Designing a minibinder against a Desulfovibrio RND transporter

The target is an RND transporter from Desulfovibrio sp. An276, or possibly one domain of it. The site is a mostly helical surface, with nonpolar and aromatic side chains flanked by charged ones and a tryptophan-bearing loop alongside.

Target sequence: MSLFSGGRHMAAKEEADAQYREALADYKRTVSDAFRAMREALDNNRRSREVYASKRRQVEDLARSNDILEKQYQVGVTSVMDLLDVRRQLQAAQQEEAQARFEVYSAVISICRELGGGWENGEEAGKEGSGASGKAD

The starting binder has 83 residues and meets the site with two helices: MEELIRKLLRVAAKAKEKYNEVYDMAQEVASLLDSGKLTDDEELDERMDEIVDVFDEFEEYMEEAMEILDELDEALEEKEEEA

Modelled complex:
């Protein structure tokens, strides 16, 4: 340890320590932001699955109503207007169910995107899968 | 200080393992949805619940890693004040 460079070593050490603390704070903030973003993506997926389940039940209920009204129309106890109204409602509900299912898929893709931007090996694993995967034996 | 660094590397390796597991499971669900092979709501819910569970483990390891980083920062502060 050189006596002549002792003062410069102390100043360089303090600068290096300050840079380390800044990098650590930046890293913690980045991790915290990533956790928040991933939690939001997971919550969105849960909510989208709940909506899809609700829309599917609505389709099931309207399909049963349509079956009942078709039978009542065939025996003359309900109007064609009531039957057509239920059919329009069923078709609208089926469109909402299909859109809700697409939202579930989109939510899963959002989770994958959040993961693809996180850990280096995760991102590179997707790009280098052919080299690392090997054949199953 | 060496023991803390060794612990940090071990915890980071575990976090990486859990991250890769979450990534693989999420990709599998996306693939099954895209191909139309995942139509059972109960199976979808189970797969997503497992993804959440493994992500919770990942978070625990990452929180432990950040605690170790705080311990390292405190050790550097003590060394700086000593000098």
């Amino acid at each position: 340890m050189s006596l002549f460079s002792g003062g410069r070593h102390m100043a360089a050490k303090e600068e290096a320590d300050a840079q380390y603390r800044e990098a650590l704070a930046d890293y913690k903030r980045t991790v915290s932001d990533a956790f928040r973003a991933m939690r939001e993506a997971l919550d969105n997926n849960r909510r989208s699955r709940e909506v899809y389940a609700s829309k599917r039940r609505q389709v099931e209920d309207l399909a049963r109503s349509n079956d009942i009204l078709e039978k009542q129309y065939q025996v003359g106890v309900t109007s064609v207007m009531d039957l057509l109204d239920v059919r329009r409602q069923l078709q609208a509900a089926q469109q909402e169910e299909a859109q809700a299912r697409f939202e579930v898929y989109s939510a899963v893709i959002s989770i994958c995107r959040e993961l693809g931007g996180g850990w280096e090996n995760g991102e590179e694993a997707g790009k280098e899968g052919s080299g690392a995967s090997g054949k199953a034996d | 200080m060496e023991e803390l660094i060794r612990k940090l590397l071990r915890v980071a390796a575990k976090a990486k393992e859990k991250y890769n597991e979450v990534y693989d499971m999420a990709q599998e669900v996306a693939s099954l949805l895209d191909s139309g092979k995942l139509t059972d709501d109960e199976e979808l819910d189970e797969r997503m619940d497992e993804i959440v569970d493994v992500f919770d483990e990942f978070e625990e390891y990452m929180e432990e890693a950040m605690e170790i980083l705080d311990e390292l920062d405190e050790a550097l502060e003590e060394k700086e004040e000593e000098a």

All structures and binding effects described here are computed, and none has been measured. Each round alters the running best, initially the starting design, and is compared with it.

What happens when the binder receives Val29His/Asp70Tyr?

Prediction: The pair is inferior by the score. Val29 in helix 1 lies against target Val108, and Asp70 in helix 2 forms a salt bridge with target Lys28. The variant cannot be placed reliably, and neither substitution can be blamed individually.

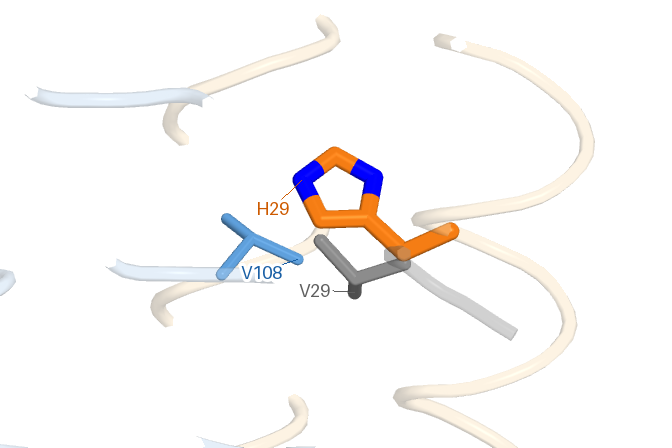
Val29His near target Val108, with the old side chain gray, the new one orange and target residues blue. These views use one predicted model apiece and draw its polar contacts as dashes; the text follows the consensus of the predictions, so the two can differ.

How does Leu44Phe fare in helix 2?

Prediction: It is expected to diminish binding. Leu44 rests against target Arg49, whereas the variant's position is uncertain. A rigid ring may fit poorly here.

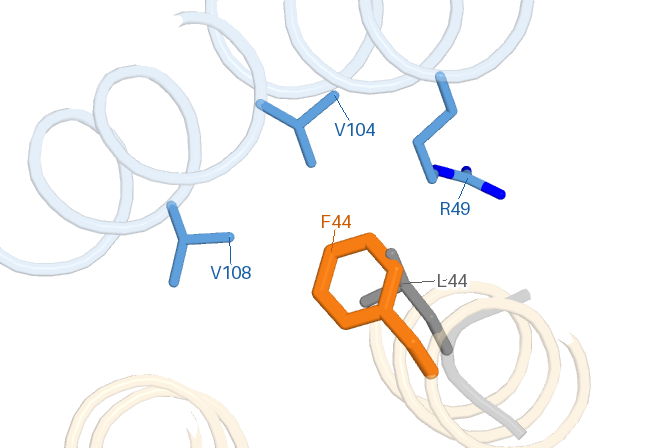
Leu44Phe with target Arg49, Val104 and Val108.

What does Met66Gln do in the same helix?

Prediction: The result is a poorer predicted binder, with no dependable placement. Met66 touches target Lys28 and Val31, and a polar amide probably suits their hydrocarbon surfaces less well.

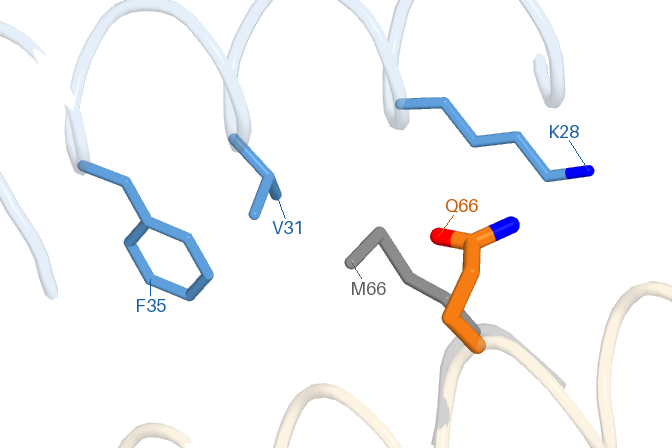
Met66Gln, overlaid on the earlier pose, with target Lys28, Val31 and Phe35.

What about Ile5Gln, early in helix 1?

Prediction: This design is superior by the score and becomes the running best. Neither side chain touches the target consistently, and binder Glu77 stops packing against target Arg21, so the contacts leave the gain unexplained.

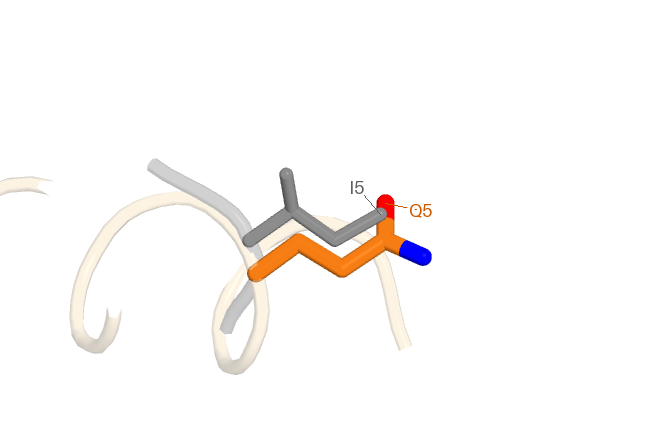
Ile5Gln, with no target residue close enough to draw.

How does helix 2 respond to Phe55Ile?

Prediction: The substitution is predicted to destabilize the complex greatly. Phe55 lies across target Met38 and Leu42, while the variant finds no trustworthy pose. Smaller, branched isoleucine probably cannot cover the same patch.

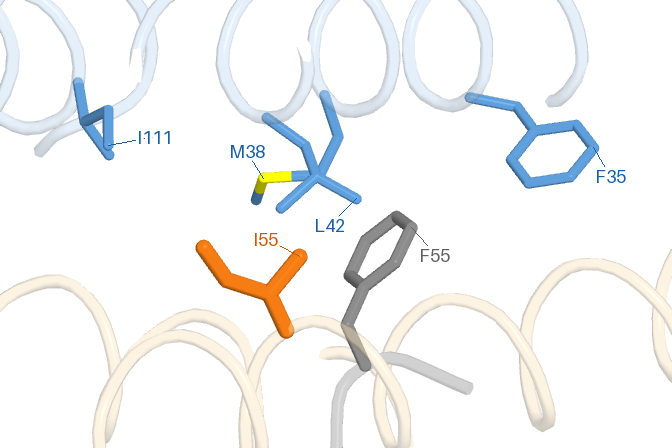
Phe55Ile with target Phe35, Met38, Leu42 and Ile111.

What follows from Met48Leu?

Prediction: Modelled binding is greatly diminished. Met48 in helix 2 fits against target Asn45 and Arg49, and with leucine the binder's placement is unclear. Methionine's slender, flexible chain may matter more than hydrophobicity alone.

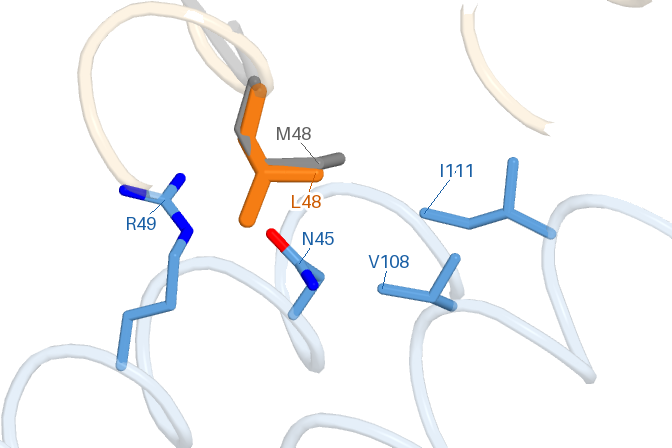
Met48Leu, overlaid on the earlier pose, with target Asn45, Arg49, Val108 and Ile111.

And the same exchange in Met66Leu?

Prediction: It is expected to boost binding and joins Gln5 in the running best. The side chain trades contact with target Lys28 for Tyr27, and binder Val52 picks up target Leu42. Leucine stays nonpolar and may settle better in this pose.

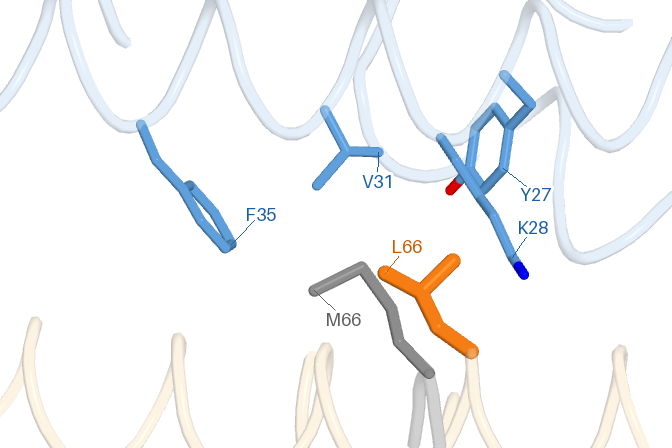
Met66Leu with target Tyr27, Lys28, Val31 and Phe35.

What is the effect of Leu33Ile in helix 1?

Prediction: The variant is inferior by the score. Both isomers touch target Tyr105 and Val108, so the contacts offer no explanation, though isoleucine's branch near the backbone may suit the helix less well.

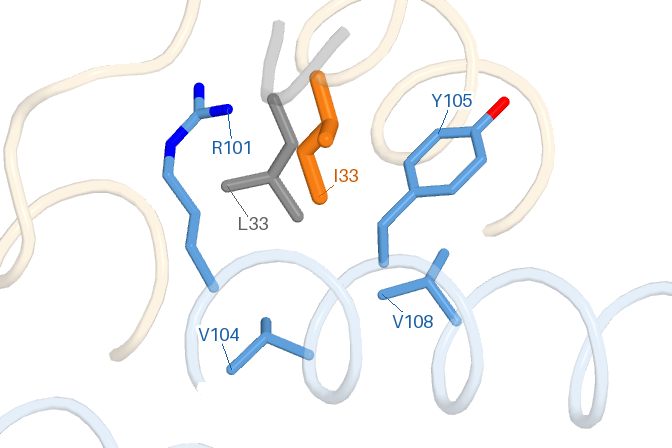
Leu33Ile with target Arg101, Val104, Tyr105 and Val108.

How does Lys16Tyr turn out?

Prediction: It makes a far poorer predicted binder. Lys16 in helix 1 lies against target Trp119, but tyrosine holds no lasting contact. Binder Glu77 also loses its salt bridge to target Arg21, although binder Leu66 gains target Lys28. Lysine's flexible chain may follow the tryptophan ring more easily.

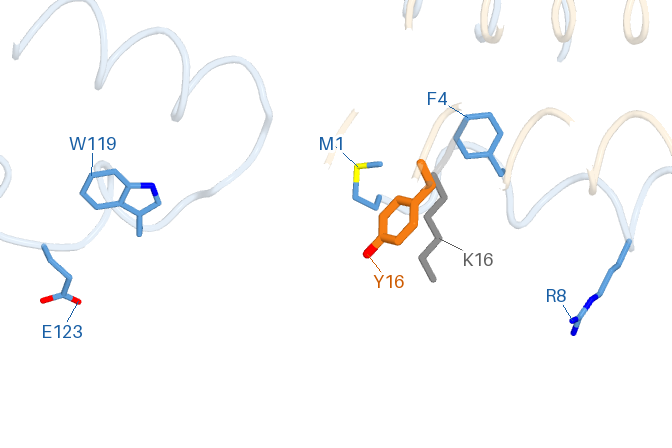
Lys16Tyr with target Phe4, Arg8, Trp119 and Glu123.

What comes of Gln27Met/Met62Lys, one in each helix?

Prediction: Together they are predicted to stabilize the complex, and both enter the running best. Met27 keeps the contact with target Cys112, and Lys62 those with target Val31 and Phe35, but the pose shifts. Binder Gln5, Ala12 and Tyr19 now reach target Tyr20, Tyr27 and Ala34, respectively. Binder Asp34 and Val52 lose their packing, and binder Asp56 its salt bridge to target Arg39. The new seating may explain the gain, which cannot be assigned to either substitution alone.

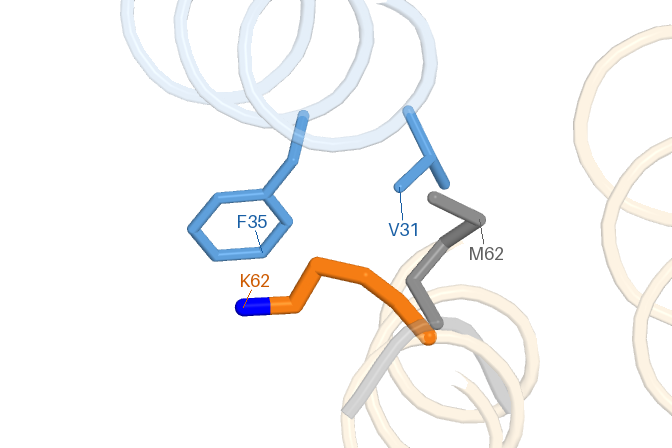
Met62Lys with target Val31 and Phe35, the old binder overlaid on the new pose.

How does Asp41Val affect helix 2?

Prediction: Binding is expected to diminish. Asp41 makes a hydrogen bond to target Tyr52 and a salt bridge with target Arg56, while valine merely touches both. New contacts from binder Asp34 to target Tyr105 and from the backbone of binder Leu38 to target Arg101 apparently do not compensate.

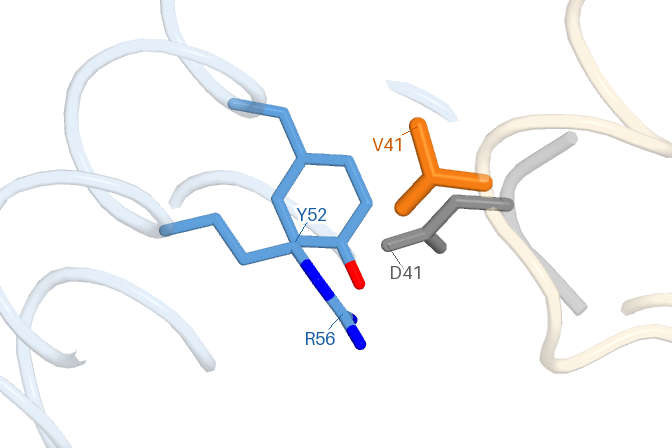
Asp41Val with target Tyr52 and Arg56.

What does Ala12Asn/Leu66Met bring?

Prediction: The combination is inferior by the score. Asn12 in helix 1 adds a hydrogen bond to target Tyr27, and Met66 extends from target Lys28 to Val31 and Ser32. Other polar links form, but binder Phe58 loses target Val31. This round cannot separate the two substitutions.

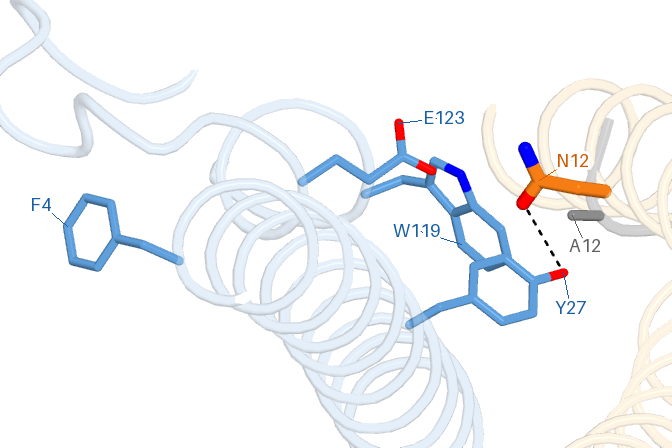
Ala12Asn in the double variant, with target Phe4, Tyr27, Trp119 and Glu123.

And Ala12Asn by itself?

Prediction: It too is a poorer predicted binder. The hydrogen bond to target Tyr27 appears again, while binder Phe58 loses target Val31 and binder Tyr23 loses target Gly116. The larger side chain may nudge the helices out of their close fit.

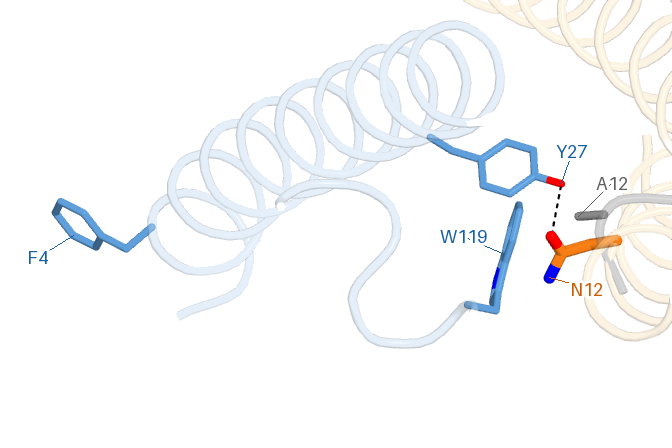
Ala12Asn with target Phe4, Tyr27 and Trp119.

Where does Leu69Ile lead?

Prediction: The score is essentially unchanged, so Leu69 stays. Either side chain in helix 2 touches target Leu24, Tyr27 and Lys28. An added salt bridge from binder Asp73 to target Arg21 brings no clear benefit.

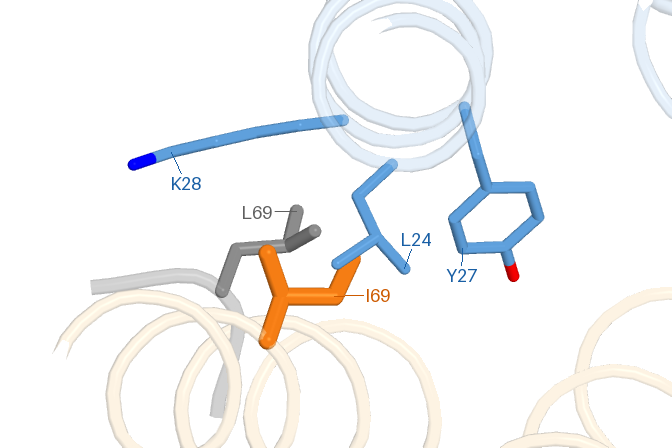
Leu69Ile with target Leu24, Tyr27 and Lys28.

What happens with Val29Phe?

Prediction: The complex is predicted to be strongly destabilized. The ring touches target Val108, as valine does, and binder Asp41, Leu44 and Met48 gain contacts with target Arg101, Val104 and Ile111, respectively. The extra bulk may distort a snug fit despite these additions.

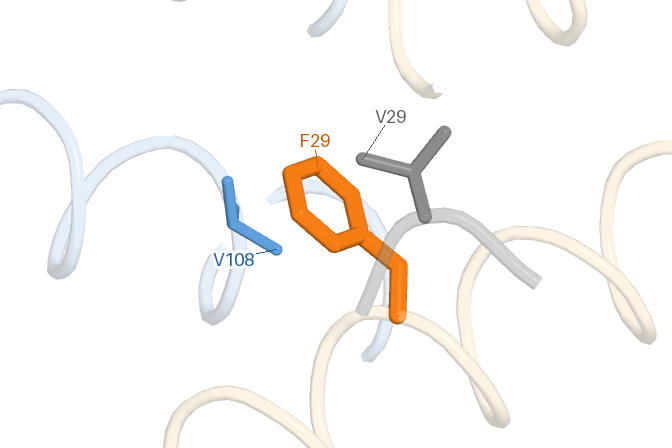
Val29Phe with target Val108.

How about Asp34Met in helix 1?

Prediction: Computed binding stays about level, and Asp34 is retained. Aspartate has no stable partner here, while methionine reaches target Ile109, a contact perhaps too peripheral to matter.

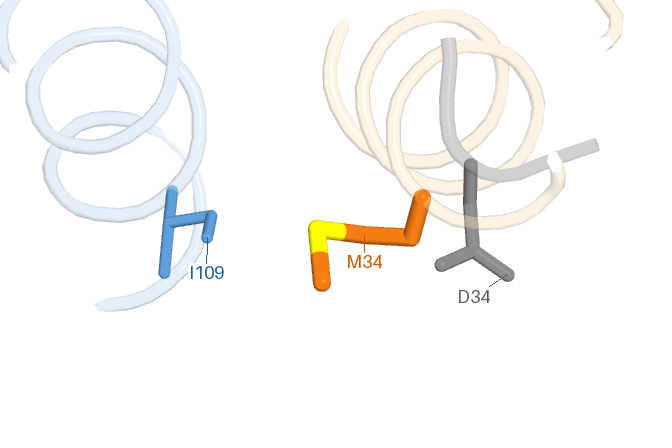
Asp34Met with target Ile109.

What does Leu66Met do alone?

Prediction: It is about equal by the score, and Leu66 remains. Methionine keeps the contact with target Lys28 and adds target Ser32. Leucine's earlier advantage thus seems to depend on the surrounding sequence or pose.

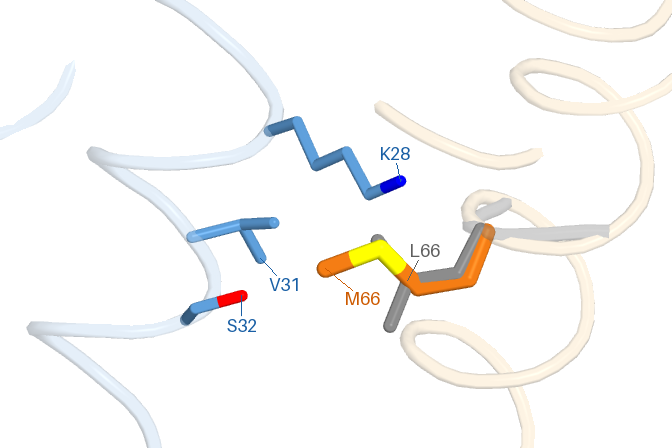
Leu66Met with target Lys28, Val31 and Ser32, the old binder overlaid on the new pose.

How does Leu9Met compare?

Prediction: Expected binding hardly moves, so Leu9 is kept. Leucine in helix 1 touches target Phe4 and methionine has no regular partner, suggesting that this loop contact contributes little.

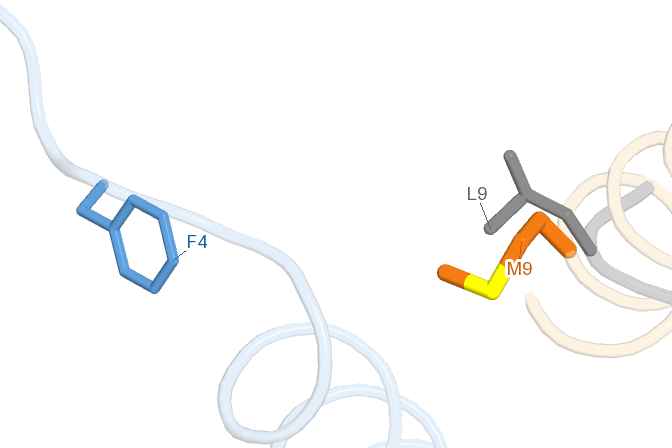
Leu9Met with target Phe4.

What results from Ala26Met?

Prediction: This variant is far inferior by the score. Ala26 in helix 1 sits against target Ile111. Methionine also reaches target Val108, and binder Glu59 gains a salt bridge to target Arg39, but the long side chain probably crowds a spot where the helices approach closely.

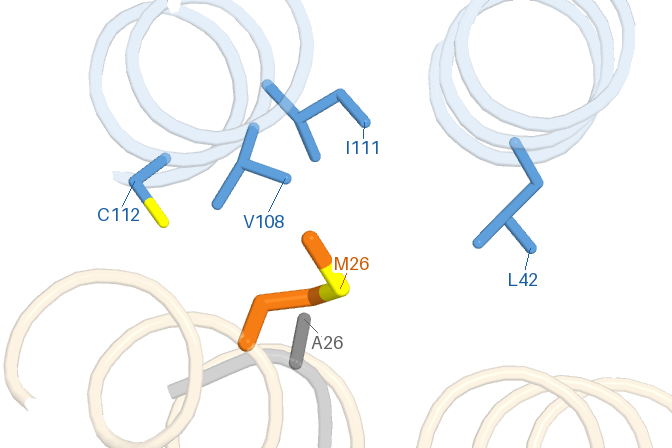
Ala26Met with target Leu42, Val108, Ile111 and Cys112.

The best design overall carries Ile5Gln/Gln27Met/Met62Lys/Met66Leu. It is a far better predicted binder than the start, with a confidently modelled interface.

Final sequence: MEELQRKLLRVAAKAKEKYNEVYDMAMEVASLLDSGKLTDDEELDERMDEIVDVFDEFEEYKEEALEILDELDEALEEKEEEA

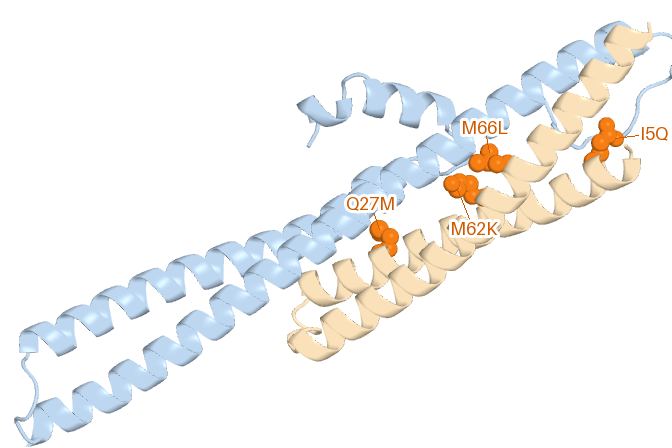
The final complex, with the target pale blue, the binder pale orange and side chains that differ from the start as orange spheres.

What does this target want from a binder?

In helix 1, the predictions favor small side chains at binder Ala12, Ala26 and Val29, facing target Tyr27, Ile111 and Val108. They also favor Leu33 against target Tyr105 and Val108, and flexible Lys16 along target Trp119. Binder Tyr19 and Tyr23 pack around target Leu115, though neither is varied.

In helix 2, they favor aromatic Phe55 over target Met38 and Leu42, Leu44 and Met48 beside target Arg49, and acidic Asp41 at target Tyr52 and Arg56. Binder position 66 does best with nonpolar leucine or methionine. Gln5 and the Met27/Lys62 pair are worth keeping, while binder positions 9, 34 and 69 tolerate the alternatives tried.

The predictions argue against adding bulk at the close-fitting positions, swapping in branched side chains at binder positions 48 and 55, or removing the acid at 41. Extra contacts alone are a poor guide, since several variants gain them and still lose predicted binding.